Biochemist: The target is a DUF424 domain-containing protein from Euryarchaeota: MLLRIHRSADNKEVIGLCDRELIGRTFSEGEISISINEGFFGNQPTSEEEVIRVLMNGDNITIFGKRCVDLAVSHGILEPDSCRLINGIPYTTIIRI

The starting design is a 63-residue minibinder: MLVVEFIITRRDGEVVRLKTFADVRRYLRRAKARGAKPSDYPAFTVRYADGTAFEMPTPINVQ

Structure prediction before any mutation:
């Protein structure tokens, strides 16, 4: 799993989390085309323990991929059917208000 | 990298541009209080200080 933490102008975390194998790929379905950008998701392999810590504490997390989504679901962070799919691959942005 | 703008696309096609994450949270709290649903915001995008954007139309899961 790849994890990258960006900062907003008000010093809040903006987090990208994706399955490692998806980086640099482009998926198309209908009029939607999504490229898994290395600039947003990075290239840092991250332990499951650190990913769980970020999922528990982050307020703005973009999640892309079945492995990352399944991990969030198994820890009660996402409901199983709460994601959009592209080519069968789940994705969403969690925003804790 | 520094994120300097958040862009929320509404279902009616209106685009809301916000400079801080605190503004995003405030906007979404108000929308939720008025009964907005996740489907009302089909796209969420961030823009970086160097003028690039991560244009990935993601649904918003408000918690």
């Amino acid at each position: 799993m790849l994890l990258r933490i960006h900062r907003s102008a008000d010093n809040k975390e903006v987090i990208g989390l994706c399955d490692r194998e998806l980086i640099g790929r482009t998926f198309s379905e209908g009029e939607i085309s999504i490229s898994i950008n290395e600039g947003f998701f990075g290239n840092q392999p991250t332990s499951e323990e650190e990913v769980i810590r970020v999922l528990m504490n982050g307020d703005n997390i973009t999640i892309f991929g079945k492995r990352c989504v399944d991990l969030a679901v198994s820890h009660g962070i996402l409901e199983p059917d709460s994601c959009r799919l592209i080519n069968g691959i789940p994705y969403t942005t969690i925003i804790r208000i | 990298m520094l994120v300097v703008e958040f862009i929320i696309t509404r279902r009616d096609g209106e685009v809301v541009r916000l400079k801080t994450f605190a503004d995003v949270r405030r906007y979404l709290r108000r929308a939720k209080a008025r009964g907005a649903k996740p489907s009302d915001y089909p796209a969420f995008t961030v823009r970086y200080a160097d003028g690039t954007a991560f244009e990935m139309p993601t649904p918003i899961n408000v918690q």

How does it sit?

Structural biologist: Every structure and outcome here is computed; none is measured. The binder pairs backbones with the target at both ends: V3 with target R7 and A9, and P59, N61 and Q63 along target T93 to I97. Binder F21, L28 and F44 gather around target I95, while binder F54 and M56 cover a patch around target F41.

Biochemist: Rank F44T against the starting design. Which binds more strongly?

Structural biologist: The start, by a wide predicted margin, so it remains the working design. F44 rests on target T93 and I95. The smaller threonine makes no lasting contact and the binder shifts, suggesting that the ring helps seat it.

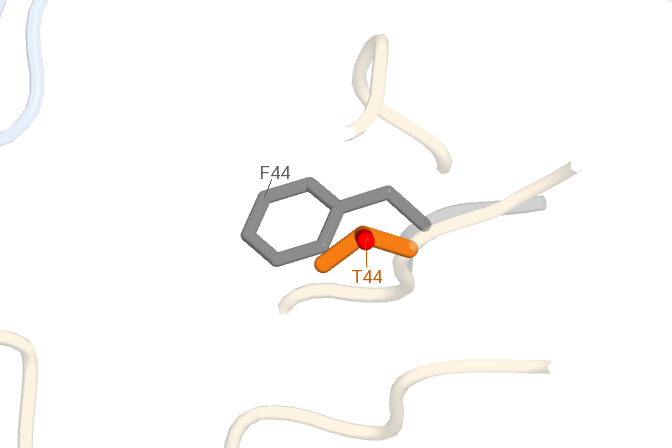
F44T, with the old binder overlaid on the new pose, old side chain gray and new orange; target residues, otherwise blue, are too distant to appear. These views use one predicted model apiece and draw its polar contacts as dashes; the text counts only contacts that most of the models share.

Biochemist: What does T20Y+R29L do to the interaction?

Structural biologist: It is predicted to loosen it greatly. T20 lies against target D10, and R29 against target I97. The candidate cannot be placed reliably, so there are no new contacts to explain why.

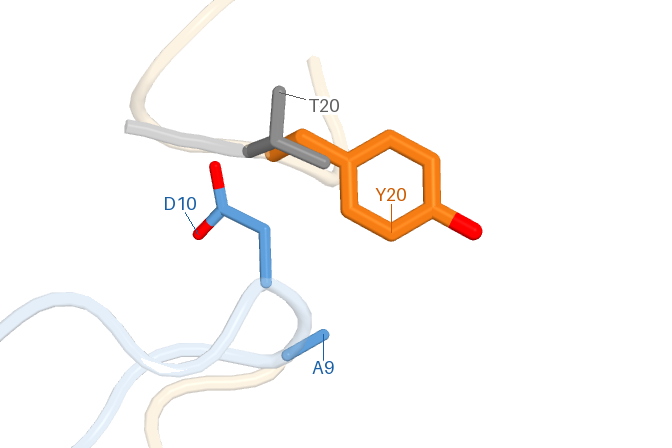
T20Y beside target A9 and D10.

Biochemist: True or false: F21G+V62M binds less well than the working design.

Structural biologist: True, far less well in the prediction. F21 touches target K12, D59, N60 and I95, and V62 touches target I97. No dependable arrangement emerges afterwards. Glycine removes the ring and may destabilize the helix, though V62M could contribute.

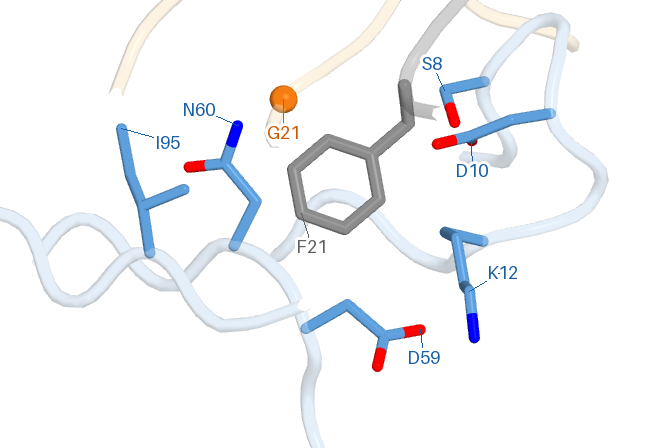
F21G among target K12, D59, N60 and I95.

Biochemist: I'm tempted to drop P59E. Would I miss a better binder?

Structural biologist: Yes, it is predicted to bind better and becomes the working design. This loop position gives up contacts with target Y91 to T93 but stays against target R84, whose positive charge may suit glutamate. Binder P57 now meets target I32 and I34 and hydrogen-bonds to target Y91, perhaps because removing a proline frees the loop.

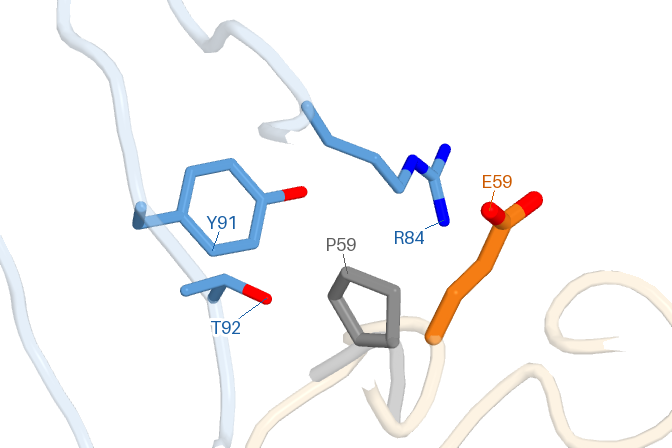
P59E with target R84, Y91 and T92.

Biochemist: Should I prioritize F44D+F54W?

Structural biologist: No, predicted binding falls. Aspartate loses target I95 and only grazes target T93, while W54 keeps its predecessor's partners and adds target T62. Charge at a hydrophobic site is the likelier culprit, though neither change is isolated.

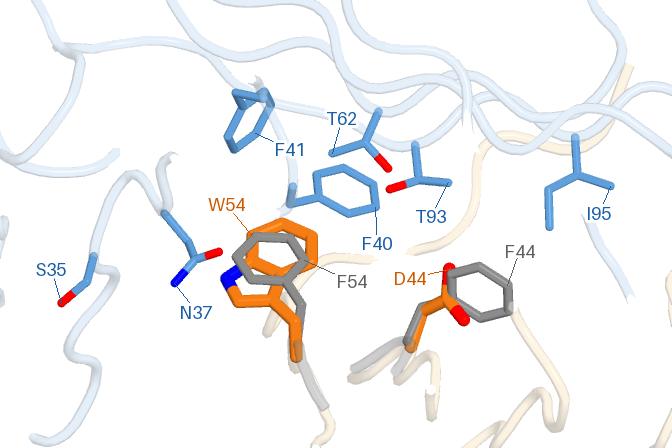
F44D+F54W with target F40, F41, T62, T93 and I95.

Biochemist: Which binds more strongly, M56P+I60L or the working design?

Structural biologist: The working design is predicted to be far stronger. M56 nestles among target I34, F41, T62 and Y91, whereas proline just brushes T62 and probably distorts the binder's strand. L60 retains target I95 and adds T93.

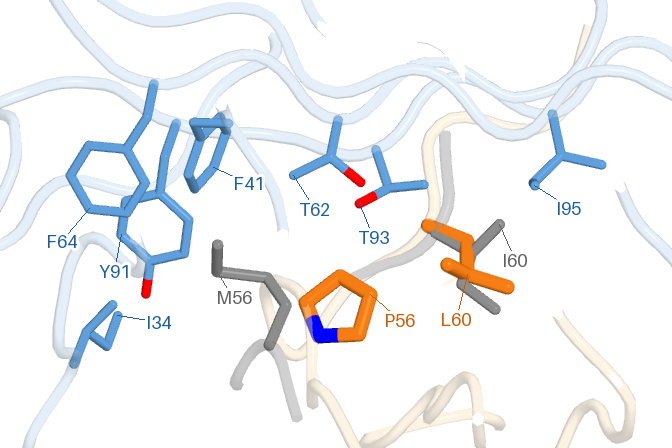
M56P+I60L with target I34, F41, T62, Y91 and I95.

Biochemist: How does M1S+M56F affect the interaction?

Structural biologist: It tightens the modelled interaction, and both changes join the working design. F56 keeps target F41 and T62 and trades I34 and Y91 for F40, plausibly a good match between aromatic rings. Binder position 1 makes little contact either way, but I can't divide the credit.

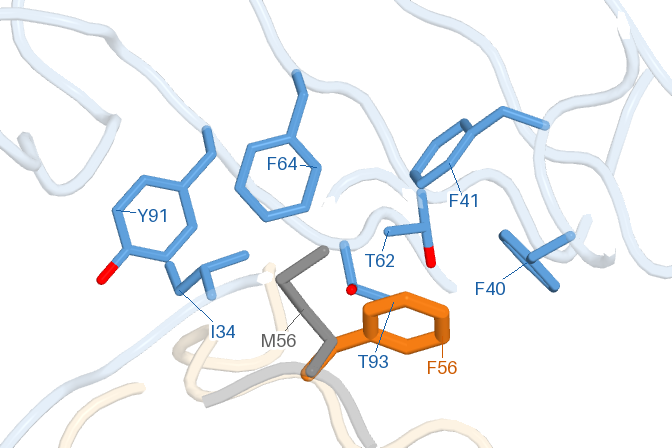
M56F with target I34, F40, F41 and T62.

Biochemist: True or false: V3N+F21Y weakens binding.

Structural biologist: True, and the predicted loss is large. N3 loses valine's packing on target V14 and its backbone bonds to target R7 and A9. Binder V4 takes over R7 and V14, suggesting that the strand slips. Y21 keeps the old contacts and adds a hydrogen bond to the backbone of target D59.

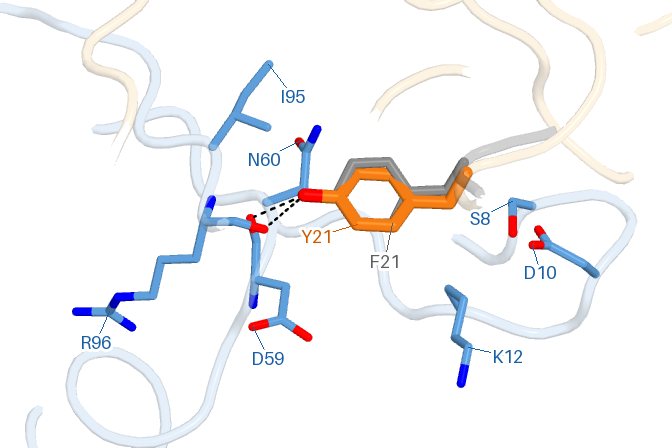
F21Y with target K12, D59, N60 and I95.

Biochemist: Would dropping V3I+Q63W mean missing a better binder?

Structural biologist: No, predicted binding declines. Both positions keep their backbone pairing, and I3 adds target H6. W63 lies against target I77 and R96 but lacks glutamine's hydrogen bonds to them, which may be the cost.

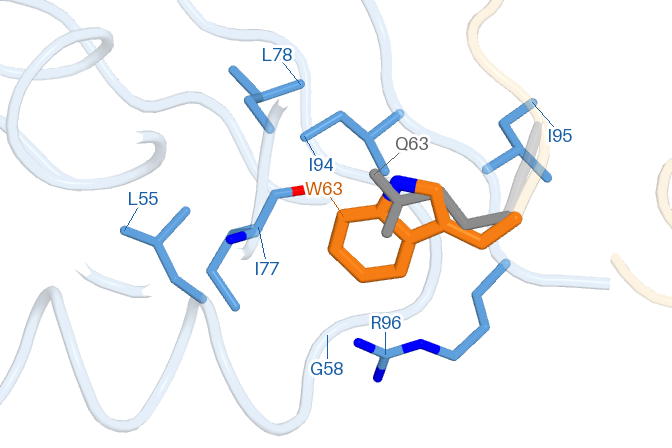
Q63W with target I77, I94 and R96.

Biochemist: Does F21Y+R25S deserve priority?

Structural biologist: No, computed binding falls sharply. S25 touches target I97 but loses arginine's hydrogen bond to the backbone of target R96. Y21, on the same helix, bonds to the backbones of target D59 and R96, apparently without compensating. Binder F44 also loses target T93.

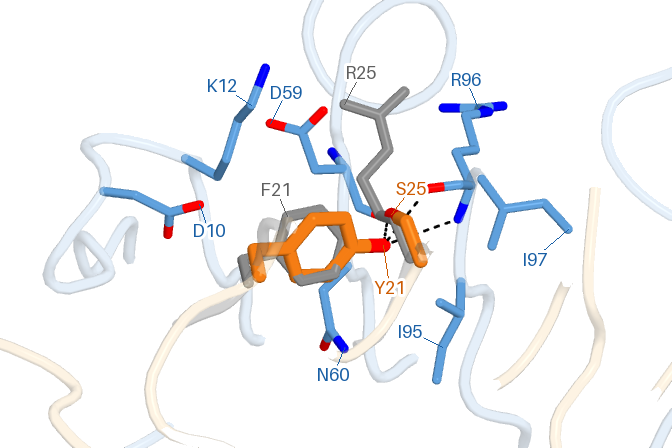
F21Y+R25S with target D59, R96 and I97.

Biochemist: Rank V3A+T58V against the working design.

Structural biologist: They look equivalent in the prediction, so neither change stays. A3 loses target V14 but preserves the backbone pairing. V58 keeps threonine's packing on target Y91 to T93 without its hydrogen bond, suggesting that bond is dispensable.

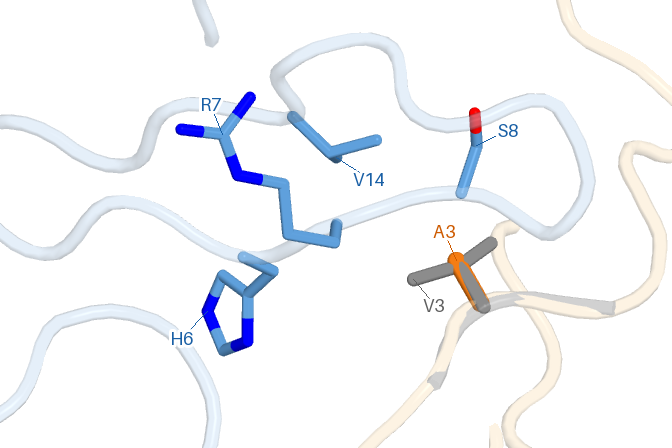
V3A with target R7, S8 and V14.

Biochemist: What does F56M+N61Q do to the interaction?

Structural biologist: Nothing notable is predicted, and the working design stands. Methionine exchanges target F40 and F41 for I34 and F64. Q61 keeps its backbone pairing and adds hydrogen bonds to target S82 and T92. The changes could be neutral or cancel out.

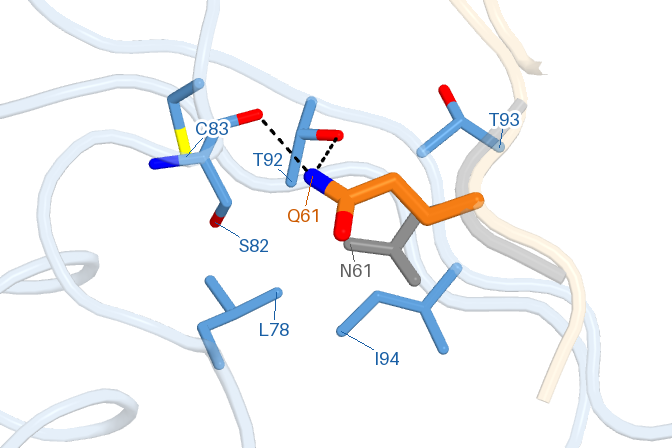
N61Q with target S82, T92 and T93.

Biochemist: True or false: with L2I+R29A, the binder no longer binds as well.

Structural biologist: False; expected binding is about the same, and neither is adopted. I2 loses target R7 but keeps S8 and A9. A29 still reaches target I97, so that contact apparently needs no long, charged side chain.

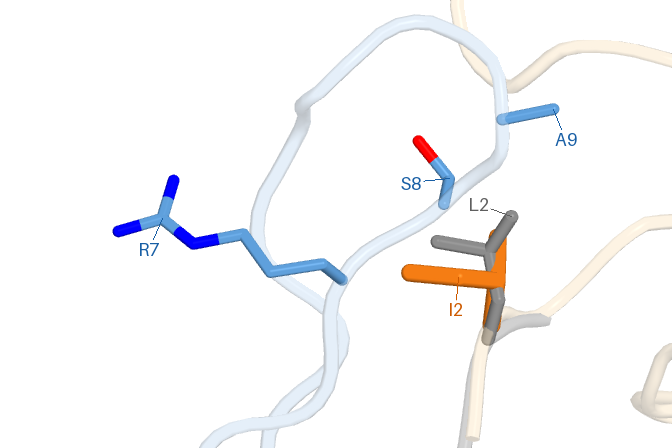
L2I with target R7, S8 and A9.

Biochemist: If I drop R11Q+P42K, do I miss a better binder?

Structural biologist: Yes, predicted binding improves, and both enter the working design. The contacts don't explain it well: neither new residue steadily touches the target, and P42 only skims target R84. Elsewhere, binder R25 gains target I97, and binder T58 moves its hydrogen bond to the backbone of target T93.

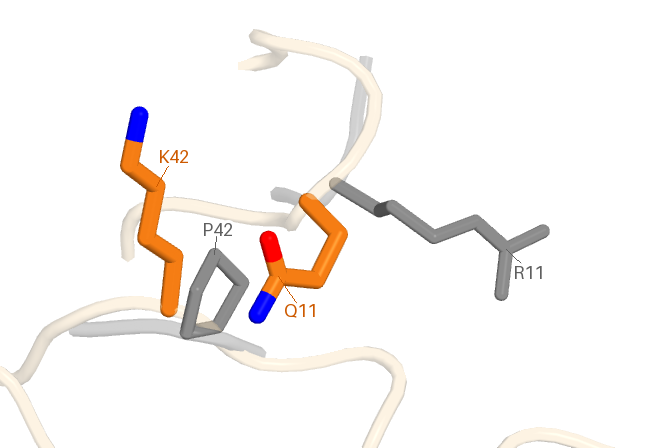
R11Q+P42K, with no target residue near enough to draw.

Biochemist: Should I prioritize R29W+T58Y?

Structural biologist: No, modelled binding drops. W29 still meets target I97. Y58 gains a backbone hydrogen bond to target R84 but loses threonine's contacts with target Y91 and T93, so the ring may be too bulky for this loop.

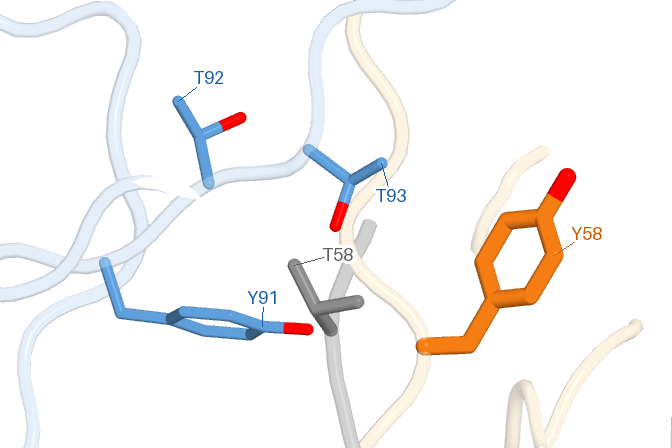
T58Y with target Y91, T92 and T93.

Biochemist: Which is stronger, F6I+F21Y or the working design?

Structural biologist: The working design, by prediction. F6 presses on target S8 and V14, while I6 scarcely reaches the target. Y21 again bonds to target D59. All three candidates containing F21Y fare worse, but each has another change that could be responsible.

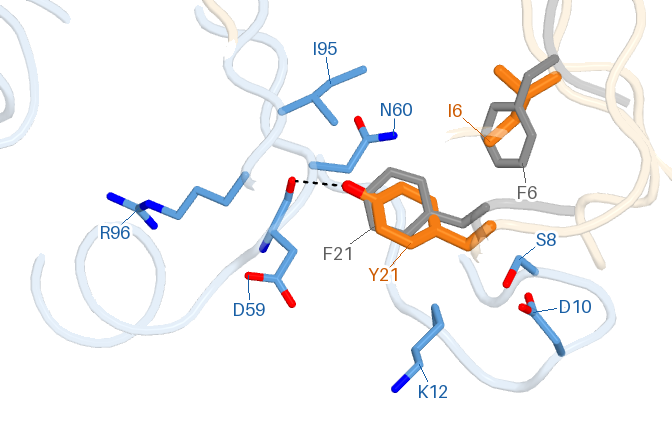
F6I+F21Y with target S8, D59, N60 and I95.

Biochemist: Say what T58S does to the interaction.

Structural biologist: The predicted interaction holds, and threonine stays. Serine still touches target Y91 and hydrogen-bonds to target T93, so threonine's methyl group seems unnecessary.

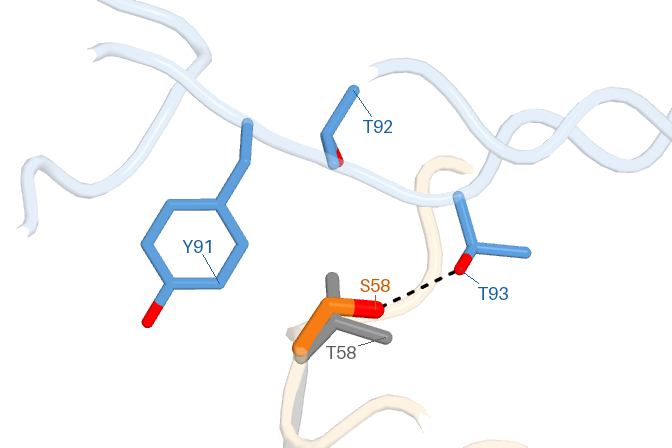
T58S with target Y91, T92 and T93.

Biochemist: True or false: Y48F+F54W binds less well.

Structural biologist: False; it is predicted to bind just as well. F48 stays against target H6 without tyrosine's hydrogen bond. W54 adds target F41, T62 and a bond to the backbone of S35, while binder L2 loses its contacts. Gains and losses may balance.

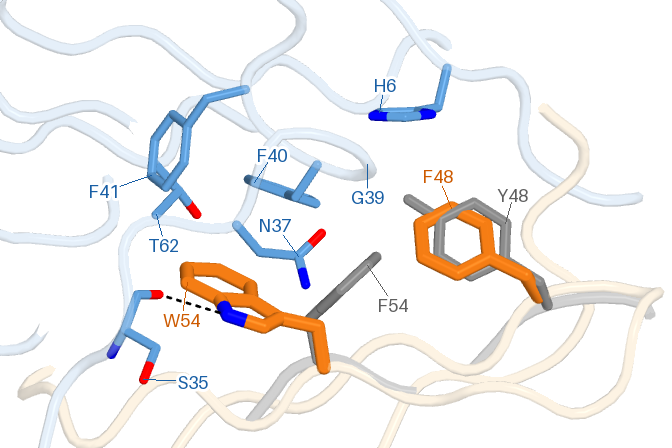
Y48F+F54W with target H6, S35, F40, F41 and T62.

Biochemist: Which design is best overall?

Structural biologist: The one carrying M1S+R11Q+P42K+M56F+P59E, predicted to bind far better than the start: SLVVEFIITRQDGEVVRLKTFADVRRYLRRAKARGAKPSDYKAFTVRYADGTAFEFPTEINVQ

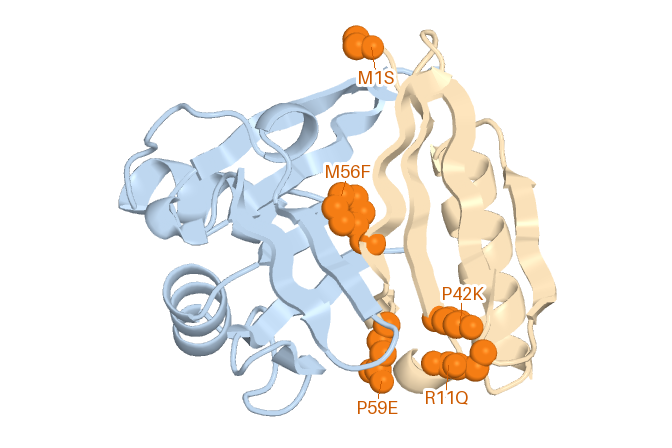
The final complex, target pale blue and binder pale orange, with changed side chains as orange spheres.

Biochemist: What does this target want from a binder?

Structural biologist: The predictions favor backbone pairing at both ends, with a small hydrophobic residue at binder position 3 and amide side chains at 61 and 63. Between them, they favor phenylalanine at 21 and 44 around target I95, phenylalanine at 6 against target V14, and arginine at 25 reaching the target's backbone. Binder positions 48 and 54 accept different aromatics, and 56 takes phenylalanine or methionine. The following loop does best with a compact residue at 58 and glutamate at 59.

They disfavor small polar residues at 44, glycine at 21, proline at 56 and large rings at 58 or 63, though of these only F44T appears alone. Throughout, extra hydrogen bonds seem a poor substitute for lost packing or backbone pairing.